# Reading a nanobody interface on a post-SET domain-containing protein, one mutation at a time

The target is a post-SET domain-containing protein from Actinomycetota, and the sequence below may be only one domain of it. The binder is a nanobody, numbered sequentially along the chain shown rather than by an antibody scheme. Both the structures and the effect of each mutation were computed by a structure prediction model, not measured, so whether any of these designs really binds is unknown.

Target sequence: MGAREERLGANEALFREVNEHVAEVAEQFIAGESPMEFSCECGDGACVEKIAMTVDEYEAVRAKATQFAVVPGHEVPDIERVVERHPNYLVIEKQDPDAEEVARETDPRT

Starting nanobody: QVQLVESGGGSVQAGGSLRLSCAASGKTYSIAVLGWFRQAPGKEREGVAALIVLIGNTYYADSVKGRFTVSLDNAKNTVYLQMNSLKPEDTALYYCAAKVFRGPDGRVTKEWDYWGQGTQVTVSA

Computed backbone of the complex, before any changes:
Amino acid sequence: MGAREERLGANEALFREVNEHVAEVAEQFIAGESPMEFSCECGDGACVEKIAMTVDEYEAVRAKATQFAVVPGHEVPDIERVVERHPNYLVIEKQDPDAEEVARETDPRT
Amino acid sequence: QVQLVESGGGSVQAGGSLRLSCAASGKTYSIAVLGWFRQAPGKEREGVAALIVLIGNTYYADSVKGRFTVSLDNAKNTVYLQMNSLKPEDTALYYCAAKVFRGPDGRVTKEWDYWGQGTQVTVSA
């Protein structure tokens, strides 16, 4: 496993867990289905970008351990592919075996 | 372990302001979310405001949006709830709560991991 893939995976896992907390807080505190700010789940530890998504939209991404929501242009094409394209975010899926394994191992939903 | 201690409650007339404080101690580096809840007599406890520690985002119940502001002083590990334009229906016991990072083997749930003992806020008509 390469150090780059581990670092990317660790950063993505951190922000995935942050977004899990965002989703749970939204369900407890906010009535309705308005878009909310989620963190970009890209592998750049310095990324501070936000994505407007409803909780339902975020939950659809979280249904698969190897999928992440990122700002357009923040995907890493050599280890992931774009599986959904939306105006304000992309859904990417890990395809590199090392990156895929880290995503599965760090999935807070499993 | 994380400990949470609230302060700043009291009595105020409608239209007034109070600022609640919640000092966190212990393994504060593990805190992912800090939140405020309230429970009025005979009612279920309800969420009021929450702050996501790493990213600074805040969320509010509709009933308090625009009147209450949650903020964090990282240097003091203290979360605040500034309550303005208070109404009699804001009368409640206010609790501070924390959710911690679960890591790769954990699961994020609706449960809050640590709770303070609460501070009373009473708003007179």

The site is mostly helical. Target L14, V18, V22, V25 and F29 offer greasy surface, with acidic E17, E20 and E24 close by. A strand from M36 to S39, K50, and the tail around E105 to P108 complete it.

In the starting design, CDR1 and CDR2 supplied mostly nonpolar contacts: A32 and V33 near target H21, I52 on V22, and L54 on L14, F15 and V18. CDR3 mixed aromatic residues (F101, W112) with a charged one, K110, near E24 and E27. Each candidate below is compared with the reference, meaning the best design up to that point.

## R102V

The R102V variant of the binder was predicted to keep its affinity, and the reference stayed as it was. R102 sits in CDR3, where its backbone hydrogen-bonded to target E17. V102 kept that same bond. Because the backbone made the contact, swapping a charged side chain for a small nonpolar one probably cost little.

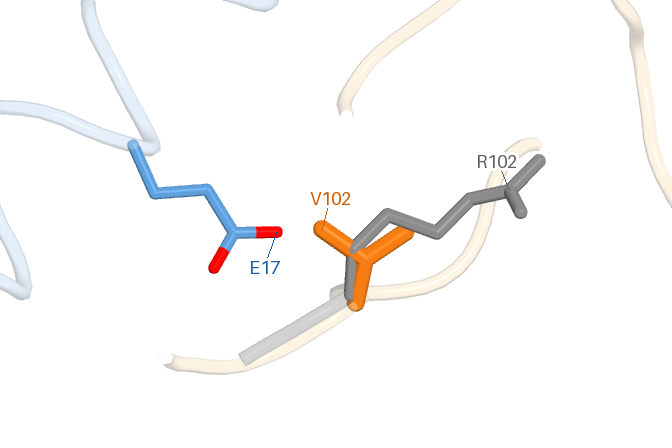
R102V beside target E17, with the old side chain in gray, the new one in orange and the target residue in blue. Each close-up shows one of several predicted models, with close polar atoms joined by dashes; the discussion ignores those that don't recur across predictions.

## G106Y and K110R

The model suggested that G106Y with K110R left affinity for the target where it was, so the reference was retained. Both positions are in CDR3. G106 had only grazed target P108, while Y106 lay against E17, E20, H21 and P108 and hydrogen-bonded to E24. K110 had formed salt bridges with E24 and E27. R110 lost them but kept its backbone hydrogen bond to Q28, and the binder's K99 picked up a salt bridge with E24. The new tyrosine contacts may have offset what was lost at 110, though the pair can't be separated.

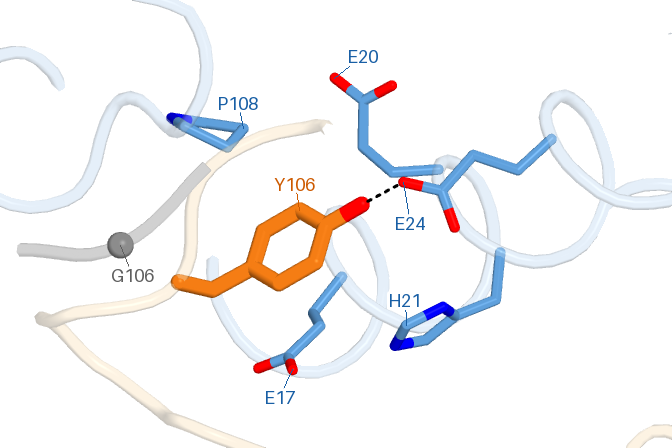
G106Y among target residues E17, E20, H21, E24 and P108.

## T109N and W112L

Should T109N and W112L be made, recognition of the target was predicted to deteriorate; the reference did not change. T109, in CDR3, made only slight contact with target E24, and N109 did the same. W112, also in CDR3, had covered V25 and F29 and hydrogen-bonded to Q28, whereas L112 reached only F29. Losing a large aromatic side chain that could also hydrogen-bond is the likelier cause, but the mutations were made together.

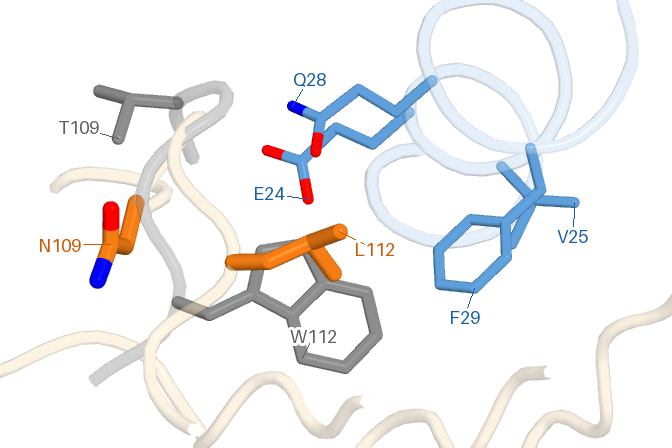
W112L and T109N near target residues E24, V25, Q28 and F29.

## A32G and I52R

The variant of the binder carrying A32G and I52R was predicted to lose a large part of its affinity, and the reference stood. In the reference, A32 in CDR1 touched target H21 and I52 in CDR2 sat on V22. The candidate had no reliably predicted placement on the target, so its new contacts can't be read. A long, charged arginine is a poor match for nonpolar V22, which may have contributed, but the glycine could have mattered too.

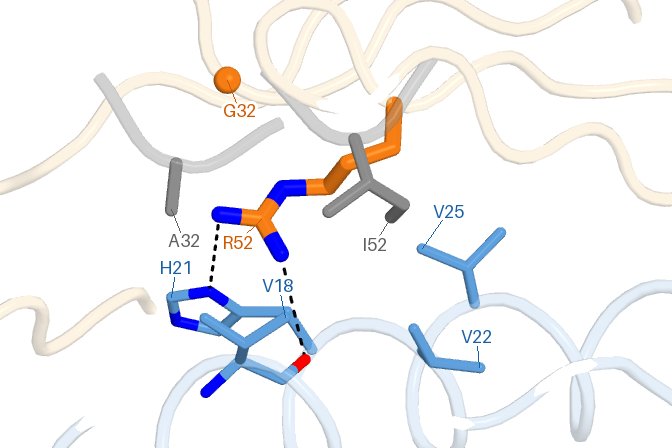
I52R and A32G near target residues V18, H21, V22 and V25.

## F101W and W112F

The model suggested that F101W with W112F left affinity for the target about where it was, and the reference was kept. F101, in CDR3, had covered target L14, E17 and V18; W101 covered E17, V18 and H21 instead. F112 kept its contact with F29 but lost those with V25 and Q28. Both positions stayed aromatic, which may be why the exchange was tolerated.

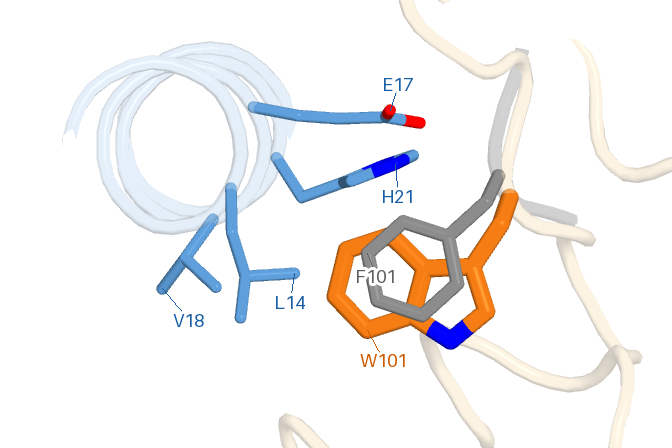
F101W near target residues L14, E17, V18 and H21.

## F101I and W112F

Should F101I and W112F be made, recognition of the target was predicted to deteriorate, so the reference carried on. F112 still met target F29, and Q28 as well, but I101 made only marginal contact with E17 in place of F101's cover over L14, E17 and V18. The previous candidate had the same W112F, so the difference between the two comes down to residue 101. There, isoleucine was predicted to be worse than tryptophan, perhaps because it lacks an aromatic ring.

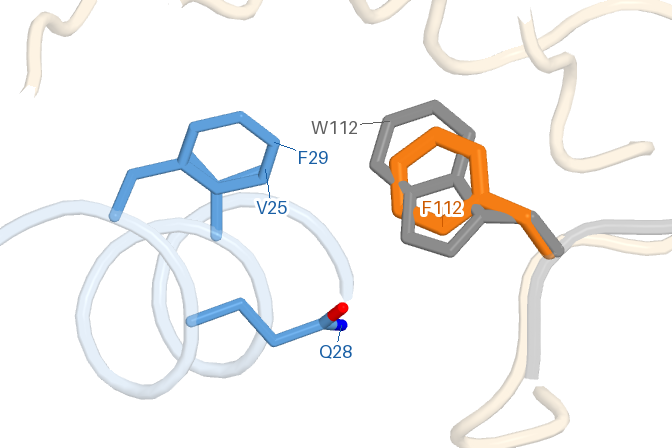
W112F near target residues V25, Q28 and F29.

## P104G

The P104G variant of the binder was predicted to keep its affinity, and the reference was unchanged. P104, in CDR3, had rested on target T106 in the tail. G104, with no side chain to offer, lost that contact and only brushed E17. The proline's contact seems to have been worth little.

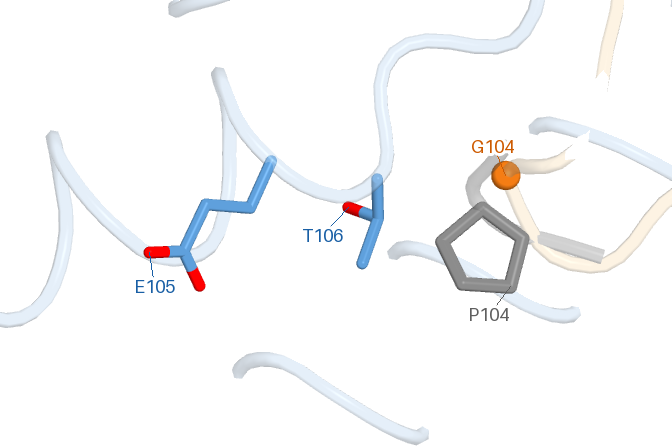
P104G near target residues E105 and T106.

## I55R

The model suggested that I55R left affinity for the target where it was, and the reference remained in place. I55, in CDR2, had lain against target V18 and K50. R55 pointed to different partners, touching F15 and V48 while its side chain hydrogen-bonded to the backbone of C47. These new contacts may have made up for the lost ones.

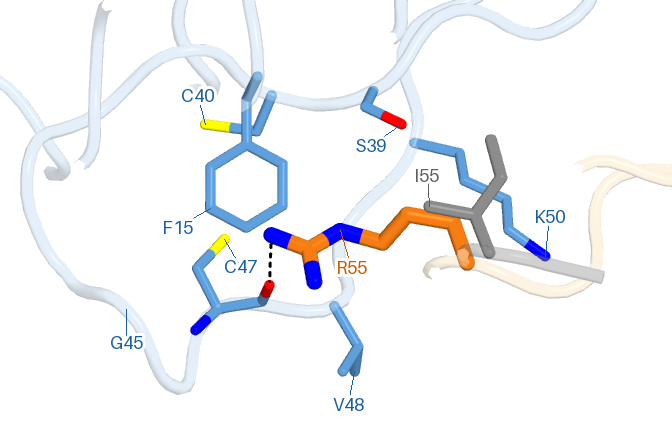
I55R near target residues F15, S39, C40, G45, C47, V48 and K50.

## N57L

Should N57L be made, recognition of the target was predicted to continue essentially unaltered, and the reference held. The side chain of N57, in CDR2, had hydrogen-bonded to the backbone of target E37 and to K50. L57 can't form such bonds, but it lay against E37, F38 and K50. Nonpolar contact may have compensated for the lost polar ones.

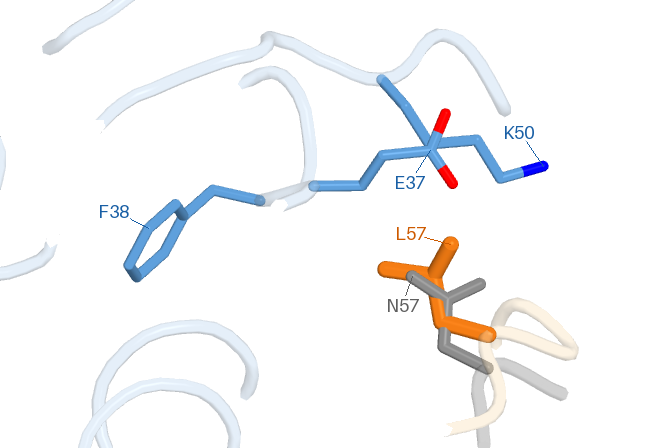
N57L near target residues E37, F38 and K50.

## F101H and R107M

The variant of the binder with F101H and R107M was predicted to keep roughly the same affinity, so the reference stayed. Both residues are in CDR3. H101 made only slight contact with target E17, giving up L14 and V18. R107 had merely skimmed P108, and M107 had no lasting contact. N57's hydrogen bond to the backbone of E37 also disappeared. So many losses with so little effect are not explained by the contacts.

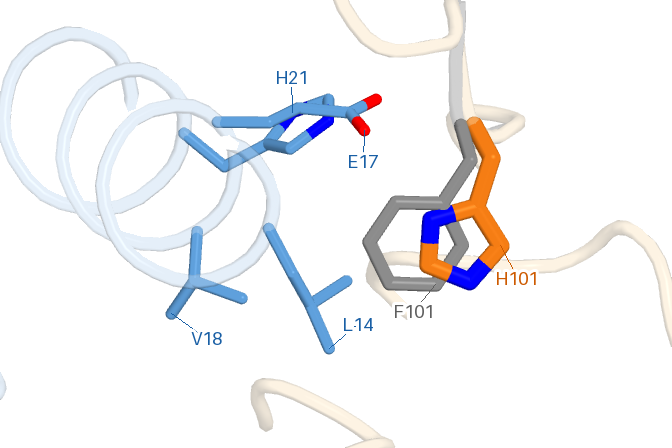
F101H near target residues L14, E17, V18 and H21.

## G103H and K110Y

The model suggested that G103H with K110Y left affinity for the target lower than before, and the reference was not replaced. H103, in CDR3, kept the glycine's backbone hydrogen bond to target E17 and added contacts with A13, E17 and T106. Y110 hydrogen-bonded to E27 and kept contact with E24, but K110's salt bridges with those two acids were gone. Losing a positive charge beside acidic residues may have hurt, although the bulkier residue at 103 can't be ruled out.

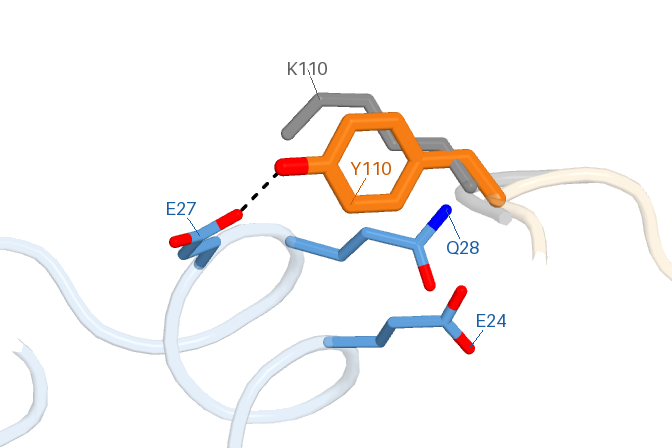
K110Y near target residues E24, E27 and Q28.

## P104G and T109G

Should P104G and T109G be made, recognition of the target was predicted to continue much as before; the reference was kept. G104 lost P104's firmer contact with target T106 and only skimmed E17, E105 and T106. G109 touched E24 as lightly as T109 had. Neither original side chain contributed much contact, which fits the small effect.

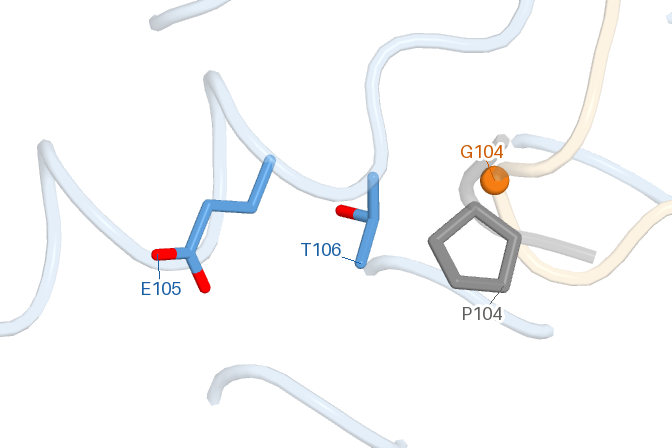
P104G near target residues E105 and T106, from the candidate that also carried T109G.

## I52V and D105G

The variant of the binder with I52V and D105G was predicted to gain affinity, and it became the new reference. V52, in CDR2, stayed on target V22 with a slightly smaller side chain. D105, in CDR3, had no lasting target contact, whereas G105 formed a backbone-to-backbone hydrogen bond with T106. I55 gained a backbone hydrogen bond to K50 and R102 touched E17, while Y59 lost M36 and its bond to E37. The new bond at 105 may have helped, but the two mutations were not tested apart.

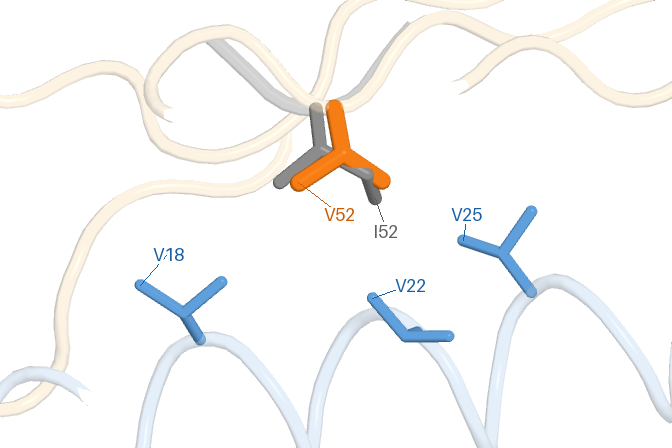
I52V near target residues V18, V22 and V25.

## A32L and V52F

The model suggested that A32L with V52F left affinity for the target far lower than before, so the I52V and D105G design remained the reference. Both new side chains made more contacts: L32 with target V18 and H21, F52 with H21, V22 and V25. Yet the binder's V33 lost H21 and V25, and L54 lost V18. The added bulk probably displaced neighbors that were already well placed.

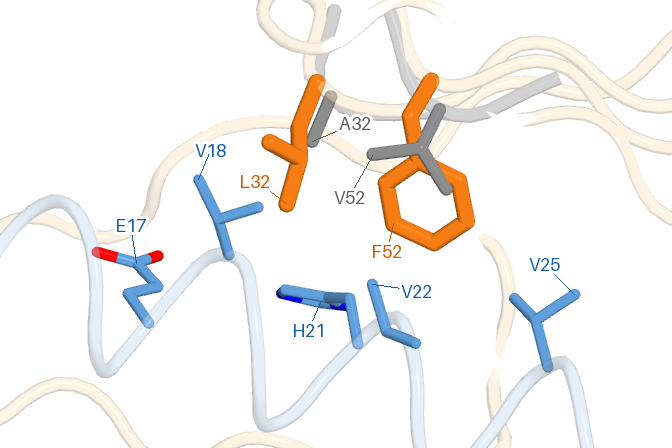
V52F and A32L near target residues E17, V18, H21, V22 and V25.

## G56D and V100I

Should G56D and V100I be made, recognition of the target was predicted to improve, and this candidate became the reference. Residue 56, in CDR2, had no lasting target contact before or after. Residue 100, in CDR3, only grazed target E17 and H21 in both versions. Y59 regained contact with M36, but the direct contacts don't explain the gain.

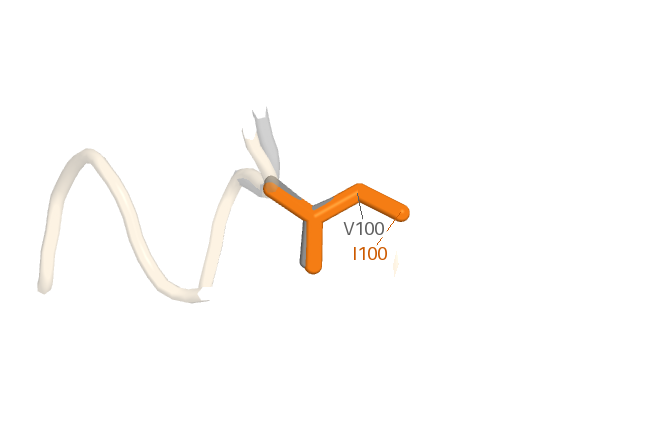
V100I, with no target residue close enough to be drawn.

## Y59L

The Y59L variant of the binder was predicted to gain affinity, and it replaced the reference. Y59, in CDR2, had touched target V25, I30 and M36, with its side chain hydrogen-bonded to the backbone of E37. L59 gave up that bond, kept the three contacts and added A26. K99 and W112 also gained contact with V25. A purely nonpolar side chain probably suited this greasy patch better.

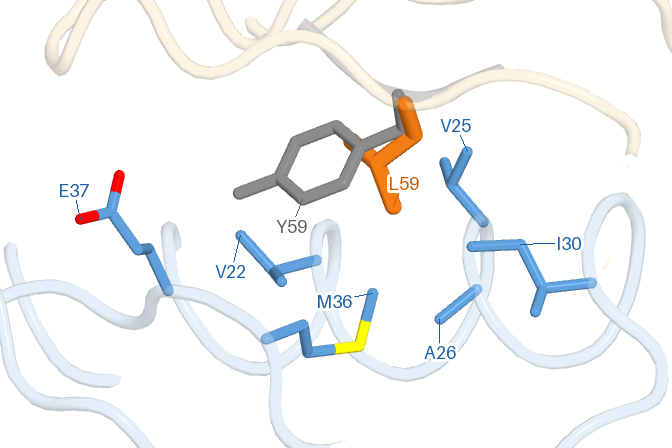
Y59L near target residues V22, V25, A26, I30, M36 and E37.

## The final design

The best design overall carried I52V, G56D, Y59L, V100I and D105G, and its predicted affinity was far better than the starting nanobody's.

Final nanobody: QVQLVESGGGSVQAGGSLRLSCAASGKTYSIAVLGWFRQAPGKEREGVAALVVLIDNTLYADSVKGRFTVSLDNAKNTVYLQMNSLKPEDTALYYCAAKIFRGPGGRVTKEWDYWGQGTQVTVSA

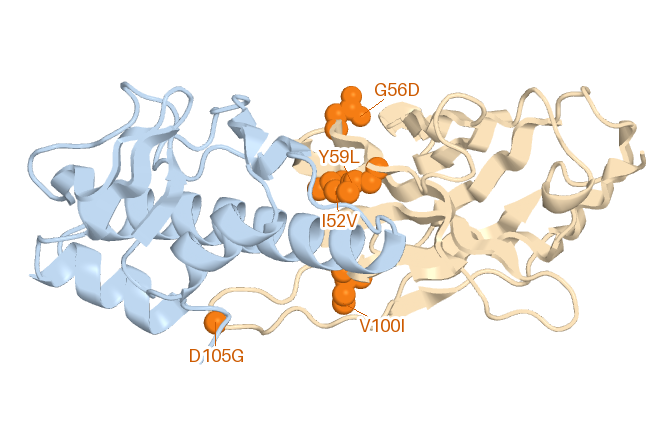
The whole final complex, with the target in pale blue, the binder in pale orange and the side chains that differ from the start as orange spheres.

## What this target wants from a binder

The predictions favor a nonpolar CDR2 center. Position 52 should carry a modest aliphatic residue against target V22: valine was in an improved pair, while arginine and phenylalanine were each in a pair that did far worse. Both of those pairs also changed A32, so keeping alanine there is prudent, not proven. Leucine at 59 has the clearest support, since it was tested alone against V25, A26, I30 and M36.

In CDR3, an aromatic residue is the safer choice at 101 and 112, although the losses at 112 came in pairs. A positive charge at 110 looks preferable near E24 and E27, with the same caution. Glycine at 105 is favored only as part of a pair, as are D56 and I100, whose benefit the contacts leave unexplained.

Positions 55, 57, 102 and 104 tolerated the changes tried, so they are reasonable places to vary. What to avoid is charge or extra bulk at the tightly fitted center, and the assumption that more contacts always mean better predicted binding.